The target is a PAS domain-containing protein from Aurantimonas.

Target sequence: MSNAMQEAVEEAVVRIQSNGTVLDVNRLAQRLVATQGGAGRWIQDEVALELIRAASRRQVAMEFHEPSV

Starting nanobody, numbered sequentially along the chain: QVKLEESGGGLVQAGGSLRLSCAASERPFIILLVAWFRQAPGAEREFVAVITRRSGSTYYADSVKGRFTISRDNAKVTVYLQMNNLKREDTAVYFCAVRVRSRGGPGGEFGGYWGQGTQVTVSS

Modelled complex:
């Protein structure tokens, strides 16, 4: 995972922390990959894991929303 | 649909151990990672540990490092949380959560599911 993506993850988590809202791991991972780039389906998993790590360190609440039917 | 079954909760003395299980039945989804969260009375749900399906990478909240171990049984897509040296502050309902992807086509839809939770109570 690139340094730019790592910065994007951290910035997104900080923004959610400051807003006092809940971090949607799946939606945010998809959005970050879409905006920062990255090939392959494993980039989504790497970004999701980094979001969880950053949110945990900052004590940001996390959510996993069900997929659409 | 993904259905999650947590088990292994119960009452245990401080310093004791419990092993939680999260069994997932998956169709039509592929399980990408499994996480444990917990919620104490009057508190927000807190991250505990996570393991990824492909690499088996793990990460733990600081409050449980060295005491809890997350692992998986590759044959069943069952994930375990071994909890050792339990403390009163570990008392909570423990939830299994999964990140999934649909099996259809490239760029399949991502989502998540939560289990119903299993109570862990640590007495002094």
């Amino acid at each position: 995972m690139s340094n730019a993506m790592q910065e994007a993850v951290e910035e997104a988590v900080v923004r959610i922390q400051s807003n006092g809202t809940v971090l949607d791991v799946n939606r945010l991972a998809q959005r970050l990959v879409a905006t920062q780039g990255g090939a392959g389906r494993w980039i989504q998993d790497e970004v999701a894991l980094e979001l969880i790590r950053a949110a945990s360190r900052r004590q940001v609440a996390m959510e996993f929303h069900e997929p659409s039917v | 649909q993904v259905k999650l079954e947590e088990s292994g909760g119960g009452l245990v003395q401080a310093g004791g151990s419990l092993r939680l299980s999260c069994a997932a039945s998956e169709r039509p989804f592929i399980i990408l990672l499994v996480a444990w969260f917990r919620q104490a009375p009057g508190a927000e749900r807190e991250f505990v540990a996570v393991i990824t399906r492909r690499s088996g990478s793990t990460y733990y909240a600081d409050s449980v490092k060295g005491r809890f171990t997350i692992s998986r049984d590759n044959a069943k897509v069952t994930v375990y949380l071994q909890m050792n040296n339990l403390k009163r502050e570990d008392t909570a309902v423990y939830f299994c959560a999964v990140r999934v992807r649909s099996r259809g086509g490239p760029g399949g839809e991502f989502g998540g599911y939560w289990g119903q939770g299993t109570q862990v109570t640590v007495s002094s």

All structures and effects of sequence changes are computed predictions, not measurements.

## Design 1

In mutant F29Y/L33I/R99K, predicted target binding is greatly diminished. In the starting binder, the first parent, CDR3 residue Arg99 hydrogen-bonds to target Asn26 and Gln44, while Phe29 and Leu33 make only marginal contact. A shorter lysine may fail to reproduce those bonds, but the mutant cannot be placed reliably on the target, and any of the substitutions could be responsible.

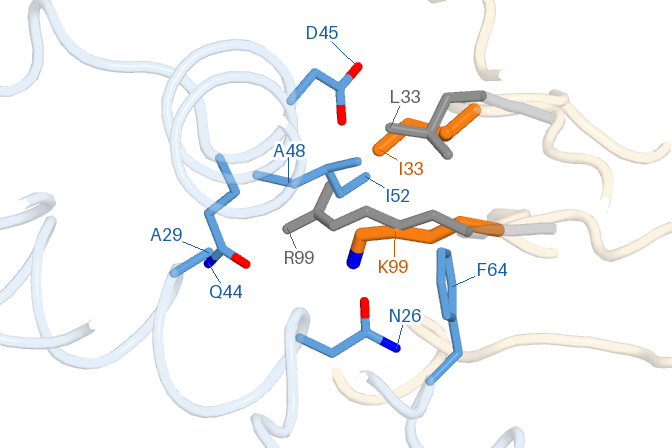
R99K and L33I near target Asn26, Gln44 and Ile52, with old side chains gray, new ones orange and target residues blue. Only one of the repeated predictions is pictured each time, with dashes for its possible hydrogen bonds; the description keeps to bonds found in a majority of the models.

## Design 2

Introducing L32M/A97V into the binder increases its predicted affinity, and this design becomes the parent. In CDR1, Met32 keeps leucine's contact with target Asp45 and also reaches Trp42, whose aromatic ring suits a flexible, sulfur-bearing side chain. Binder Val97 rests against target Phe64, as alanine does. Closer nonpolar packing at either site may outweigh the packing lost elsewhere against target Gln30 and Glu63.

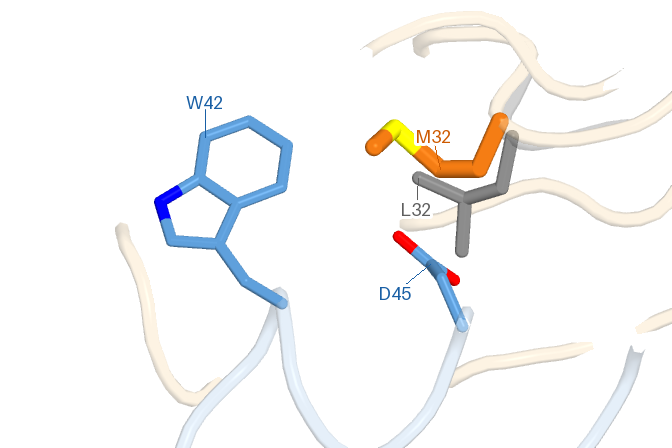
L32M beside target Trp42 and Asp45.

## Design 3

The predicted binding outlook for Y59N/P106F is negative, so the parent stays. Binder Asn59 in CDR2 still meets target Arg53, but lacks the broad ring that tyrosine can lay against an arginine. Binder Pro106 only grazes target Arg41, and phenylalanine finds no lasting partner there. Either the lost ring or the altered CDR3 loop could explain the decline.

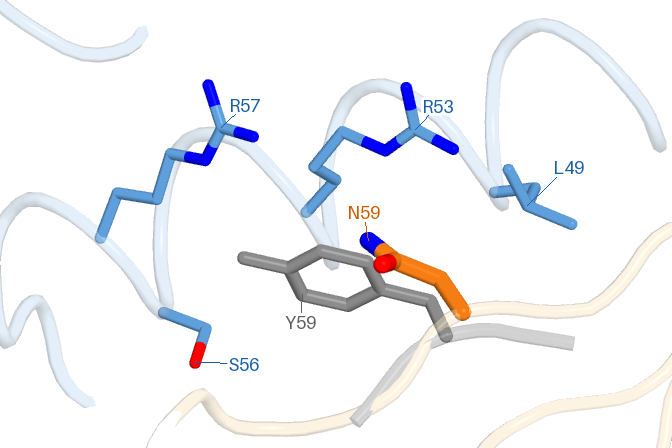
Y59N with target Leu49, Arg53, Ser56 and Arg57.

## Design 4

In mutant Y59W/V97A/G112F, modelled target binding is sharply diminished, and no dependable complex emerges. The parent's Gly112 forms a backbone-to-backbone hydrogen bond with target His65, a close approach that may leave no room for phenylalanine. V97A merely restores the starting residue beside target Phe64, although the larger Trp59 could disturb packing at target Arg53. The parent is retained.

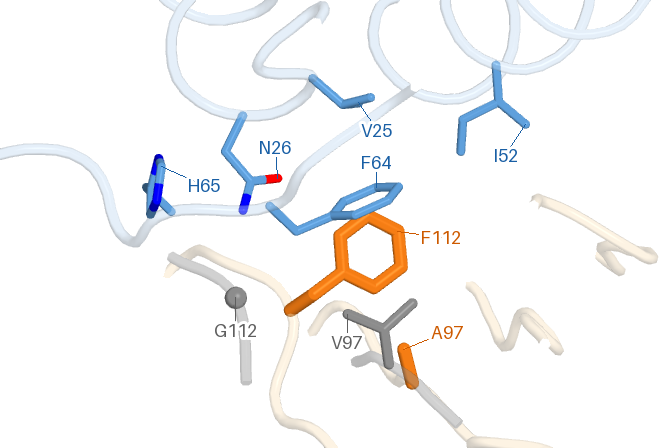
G112F and V97A near target Asn26, Phe64 and His65.

## Design 5

Introducing R54Y/Y113F leaves predicted affinity essentially unchanged, and neither substitution is kept. Binder Tyr54 takes over arginine's contact with target Trp42, while Phe113 lies against target Glu66 and Pro67 just as tyrosine does. The hydroxyl at binder position 113 therefore appears dispensable.

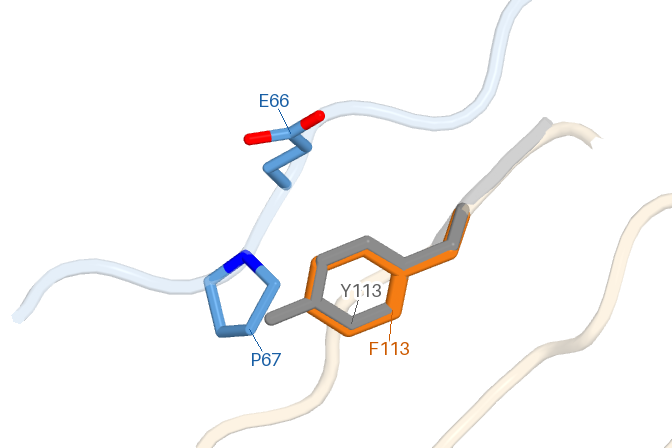
Y113F beside target Glu66 and Pro67.

## Design 6

For L33F/Y113H, the computed binding outlook is negative, and the parent stands. Binder Phe33 extends leucine's contact with target Ile52 to Ala48 and Leu49, but binder Val50 loses its own hold on Ile52. Binder His113 gains a hydrogen bond to target Glu66 and gives up Pro67. The new interactions seem not to repay the packing they displace.

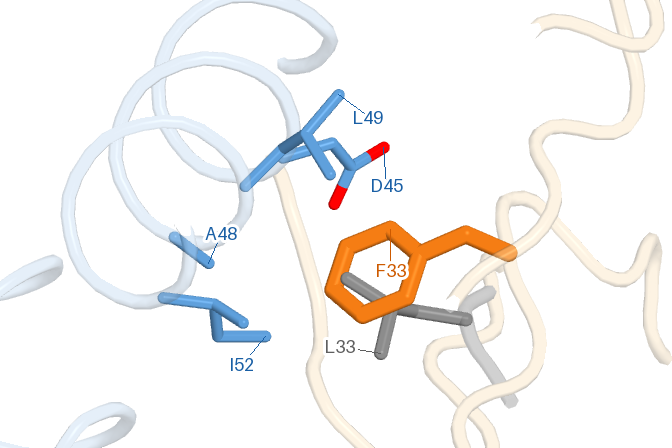
L33F among target Asp45, Ala48, Leu49 and Ile52.

## Design 7

Mutant L33N/R54T/G112L shows greatly diminished predicted binding and is set aside. Its position on the target is uncertain, so only the parent's contacts offer clues. Asn33 puts a polar amide where leucine meets target Ile52, Thr54 shortens the side chain that reaches target Trp42, and Leu112 adds bulk at the backbone pairing with target His65. Each is a plausible cost.

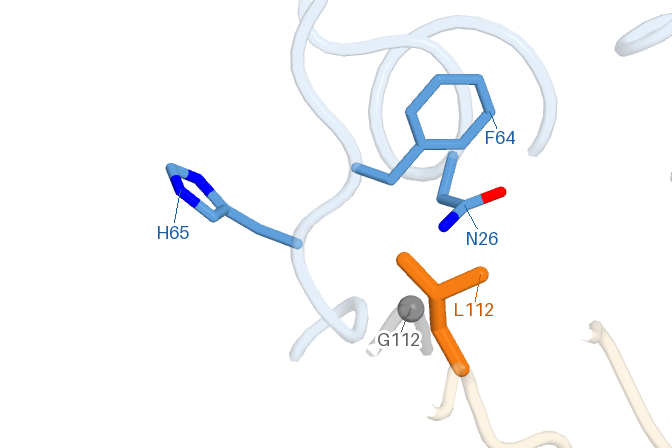
G112L near target Asn26, Phe64 and His65.

## Design 8

Introducing R99I/F110L increases predicted affinity, and both substitutions join L32M/A97V in the new parent. Binder Arg99 hydrogen-bonds to target Asn26 and Gln44 and forms a salt bridge with Asp45. Isoleucine gives up these bonds, stays against Asn26 and reaches target Phe64. Binder Phe110 leans on target Arg41 and Gln44, whereas Leu110 fits against Asn26, Gln30 and Gln44 and bonds through its backbone to Asn26 and Gln30.

The pair may work together, with isoleucine supplying hydrophobic packing while the loop backbone takes over the bonding to Asn26. Neither substitution is tested alone.

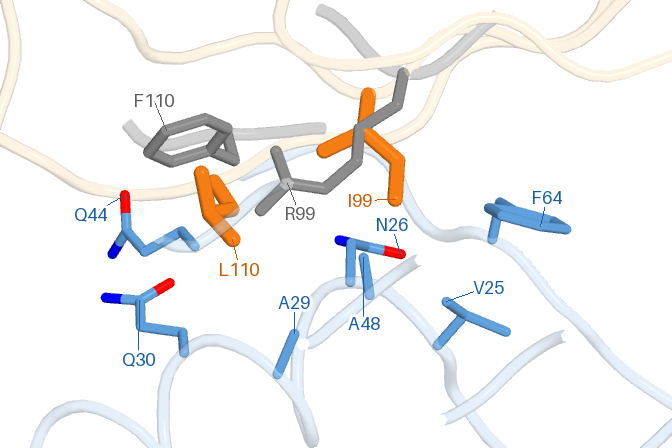
R99I and F110L with target Asn26, Gln30, Gln44 and Phe64.

## Design 9

The predicted binding outlook for M32L/V97A/G111F is positive. Binder Phe111 settles against target Pro67, which glycine hardly contacts, and aromatic rings generally pair well with proline. Of the two reversions, Leu32 adds target Gln44 to methionine's contact with Asp45, and Ala97 still meets target Phe64. Binder Leu33 and Ala35 also close onto Phe64, and Arg54 gains a salt bridge to target Asp45. The ring and the reversions may both contribute, and the new parent carries R99I/F110L/G111F.

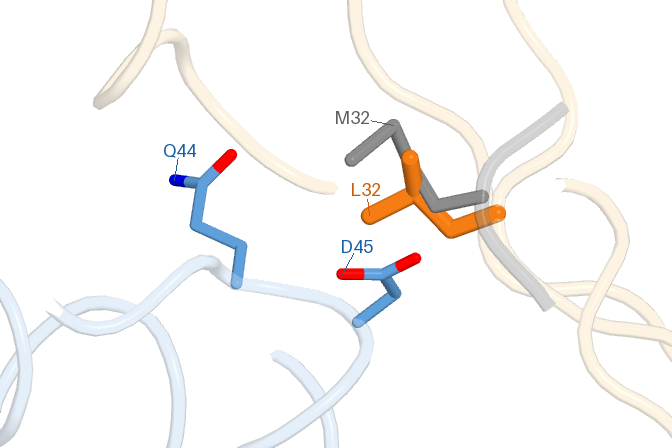
M32L beside target Gln44 and Asp45.

## Design 10

In mutant A97G/I99R/G107V, expected target binding is greatly diminished, so the parent stays. Binder Gly97 nearly loses target Phe64, and Arg99 trades isoleucine's packing against Val25 and Phe64 for contacts that include polar bonds to target Asn26 and Asp45. Binder Val107 has no stable partner. Both of the first two substitutions withdraw from Phe64, suggesting that covering this ring matters more than regaining a salt bridge.

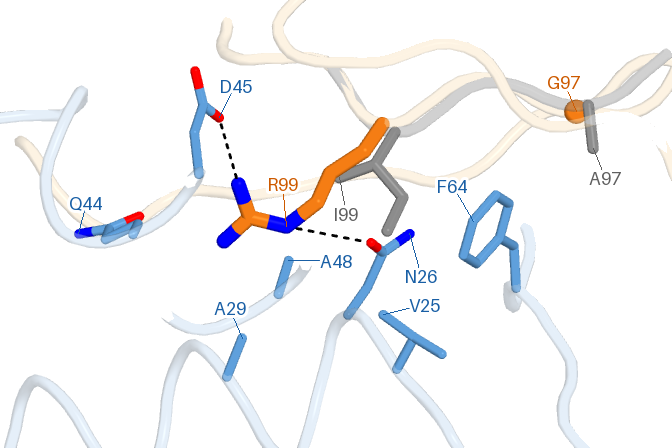
I99R and A97G with target Val25, Asn26, Asp45 and Phe64.

## Design 11

Introducing P28D/R101Q/L110Y decreases predicted affinity, and the design is dropped. Binder Tyr110 keeps the backbone bonds to target Asn26 and Gln30 but loses leucine's packing against Asn26. Binder positions 28 and 101 have little or no target contact before or after. The larger ring may shift CDR3, consistent with the lost bond between binder Gly108 and target Gln44, though the charge changes could also matter.

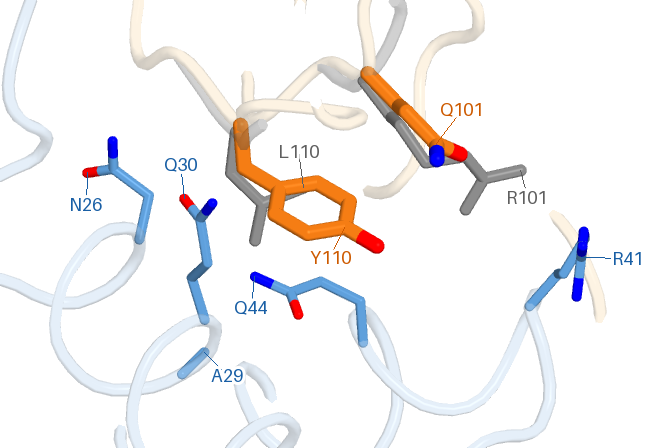
L110Y and R101Q near target Asn26, Gln30, Arg41 and Gln44.

## Design 12

For S57A/G108I/G112R, the modelled binding outlook is strongly negative, with no credible bound arrangement. The parent, which is kept, uses the backbones of Gly108 and Gly112 to bond to target Gln44 and His65, respectively. Large side chains could obstruct either approach. Binder Ser57 only brushes target Leu49 and seems a less likely cause.

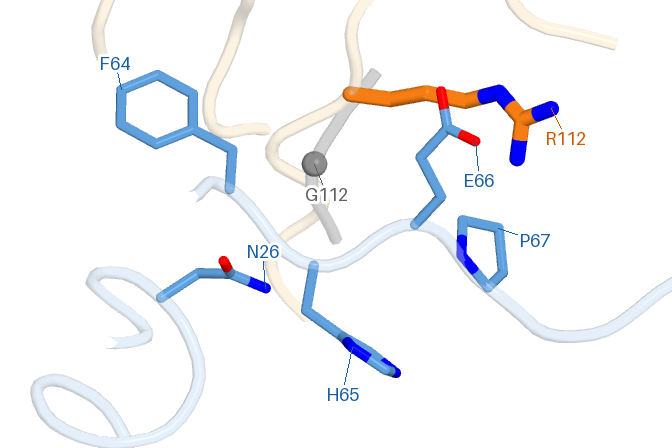
G112R, overlaid on the parent's pose, near target Phe64, His65 and Glu66.

## Design 13

In mutant L32I/V98Y/F111Y, predicted target binding is preserved, and the parent is unchanged. Binder Tyr111 covers target Pro67 as phenylalanine does, suggesting that either ring serves. Binder Ile32 keeps target Asp45 but not Gln44, and position 98 remains at the fringe of target Phe64. Binder Arg101 replaces Arg54 as the salt-bridge partner of Asp45, possibly an even exchange.

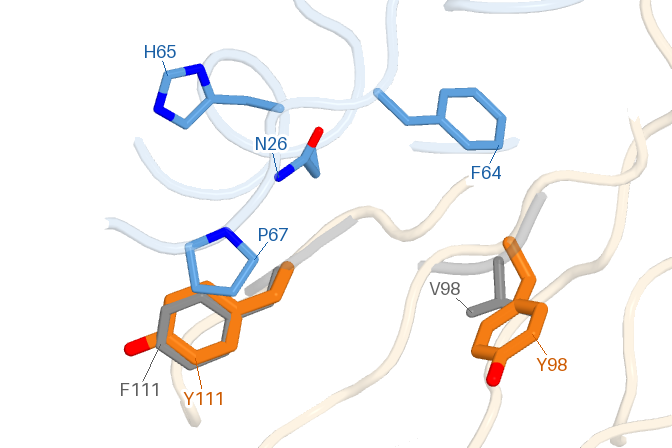
F111Y and V98Y near target Phe64, His65 and Pro67.

## Design 14

Introducing L33N/E109T/G112W greatly decreases predicted affinity and leaves the complex unresolved, so the parent stays. Its Leu33 lies in a hydrophobic patch of target Ala48, Ile52 and Phe64, a poor setting for asparagine, and its Glu109 rests on target Gln30. Tryptophan at binder position 112 probably obstructs the pairing with target His65, in line with the other bulky replacements there.

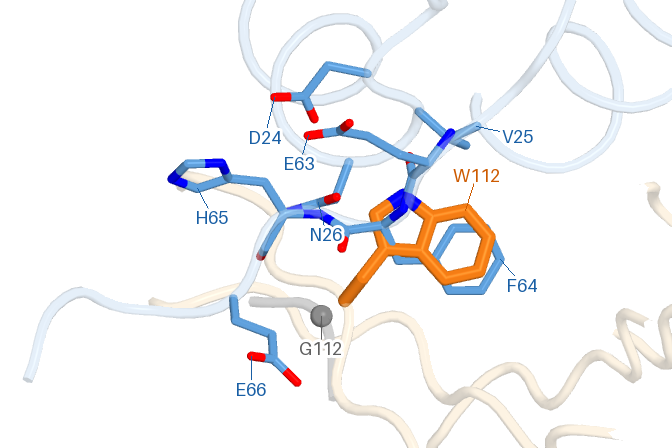
G112W, overlaid on the parent's pose, near target Val25, Asn26, Phe64 and His65.

## Design 15

The computed binding outlook for V50Y/Y59K is strongly negative, and neither substitution is kept. In the parent's CDR2, Val50 meets target Ile52, and Tyr59 lies along Arg53 and Ser56 of the same target helix. Tyrosine may be too large for the valine site, while lysine would bring a positive charge toward Arg53. Without a trustworthy model of this complex, both explanations remain tentative.

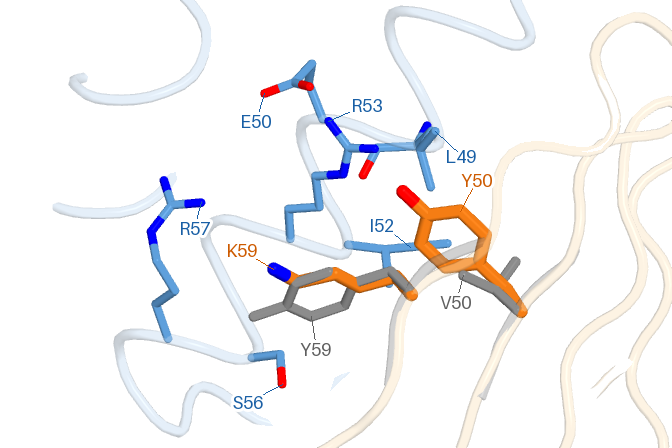
Y59K and V50Y, overlaid on the parent's pose, with target Ile52, Arg53 and Ser56.

## Design 16

Mutant R54P/G107T/Y113L has greatly diminished predicted binding and is discarded. Binder Pro54 touches target Trp42 and Asp45 but cannot form arginine's salt bridge to Asp45. Binder Leu113 still meets target Pro67, and Thr107 makes no persistent contact. Since Design 5 tolerates losing Arg54 in an earlier parent, the contacts hardly explain so large a drop. Altered loop shape or the missing ring at position 113 may contribute.

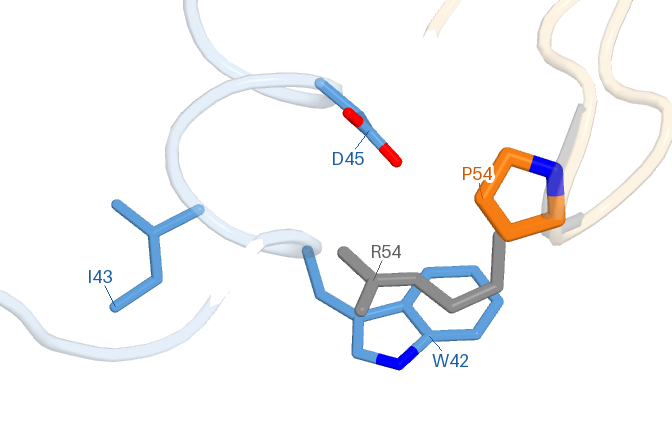
R54P beside target Trp42, Ile43 and Asp45.

## Design 17

Introducing Y59S/G108R/G112S sharply decreases expected affinity, and the parent is retained. Binder Ser59 largely loses tyrosine's packing against target Arg53 and Ser56, while Arg108 preserves the backbone bond to target Gln44. Binder Ser112 bonds to the main chain of target His65 and Glu66, but glycine's backbone-to-backbone pairing is gone. Binder Leu33 also leaves target Ala48 and Ile52, suggesting a wider shift in how the nanobody sits.

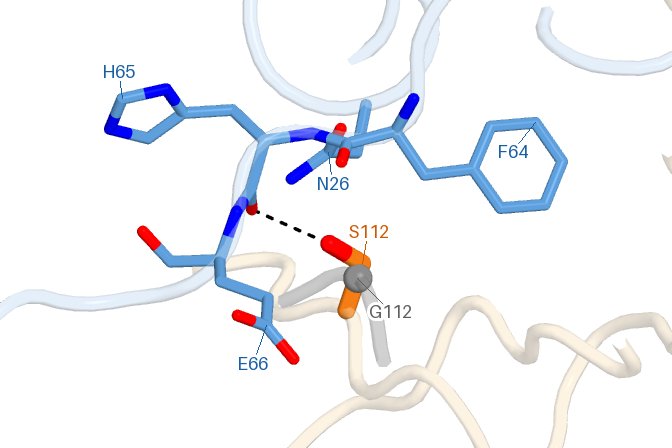
G112S near target Phe64, His65 and Glu66.

## Design 18

For L32Y/G108D, the predicted binding outlook is negative, so the parent stands. Binder Tyr32 retains leucine's contacts with target Gln44 and Asp45, but Asp108 loses glycine's backbone bond to Gln44. The salt bridge from binder Arg54 to Asp45 also disappears. These polar losses may account for the decline.

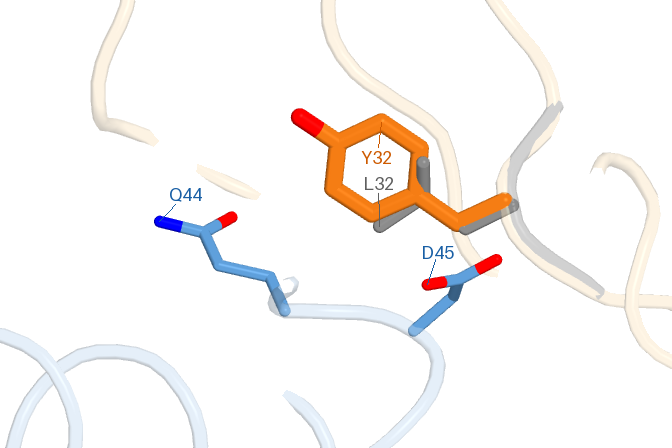
L32Y beside target Gln44 and Asp45.

## Design 19

In mutant G107E/G112A, modelled target binding is diminished, and the parent is kept. Binder position 107 remains at the edge of target Gln44. Binder Ala112 touches target Phe64 and His65 but loses the backbone bond to His65, while binder Leu33 and Phe47 lose target Ile52 and Ser56, respectively. Even a methyl group appears to disturb the fit, although an effect of Glu107 cannot be excluded.

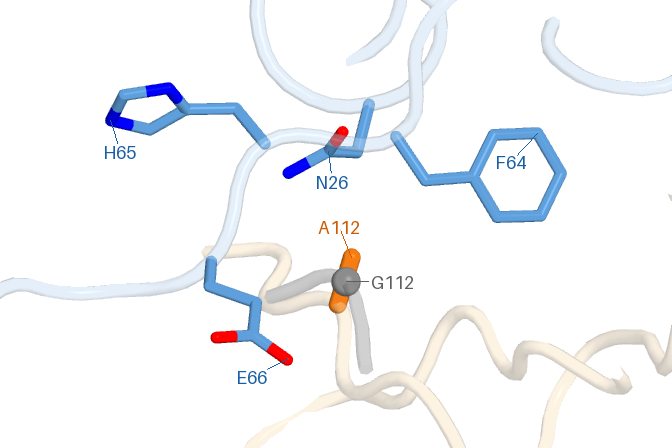
G112A near target Phe64, His65 and Glu66.

## The best design and what the target favors

Design 9 is the best overall. It differs from the start by R99I/F110L/G111F, has far better predicted binding, and forms a confidently modelled interface.

Final sequence: QVKLEESGGGLVQAGGSLRLSCAASERPFIILLVAWFRQAPGAEREFVAVITRRSGSTYYADSVKGRFTISRDNAKVTVYLQMNNLKREDTAVYFCAVIVRSRGGPGGELFGYWGQGTQVTVSS

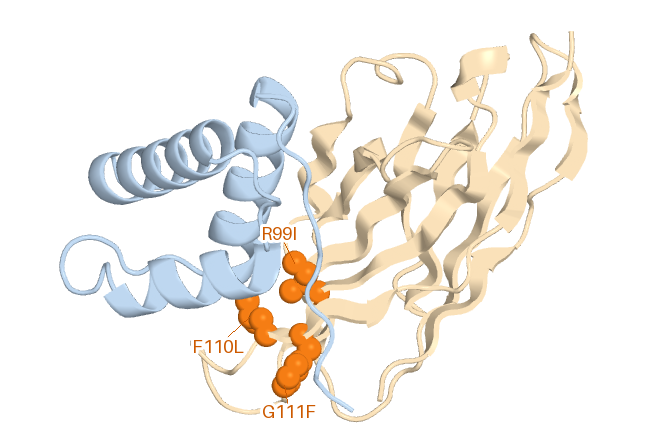
The whole final complex, with the target pale blue, the binder pale orange and side chains that differ from the start as orange spheres.

The predictions favor hydrophobic coverage of target Ile52, Met62 and Phe64. Binder Leu33, Ala35, Val50, Ala97 and Ile99 supply small or branched aliphatic side chains, supported by the framework aromatics Phe37, Phe47 and Trp114, which are never varied. Around this core, the favored binder has leucine at 110 against target Asn26 and Gln30, phenylalanine or tyrosine at 111 and 113 against target Pro67, and tyrosine at 59 along target Arg53. Binder Leu32 and Arg54 meet target Asp45, with some tolerance for alternatives. Glycine is favored at 108 and especially 112, where the binder backbone bonds to target Gln44 and His65, respectively.

Because every design combines substitutions, these preferences are inferences. With that limit, the predictions argue against any side chain at binder position 112, polar residues at 33, bulky rings at 33, 50 or 110, proline at 54, replacing Tyr59, and uncovering target Phe64 in exchange for polar bonds.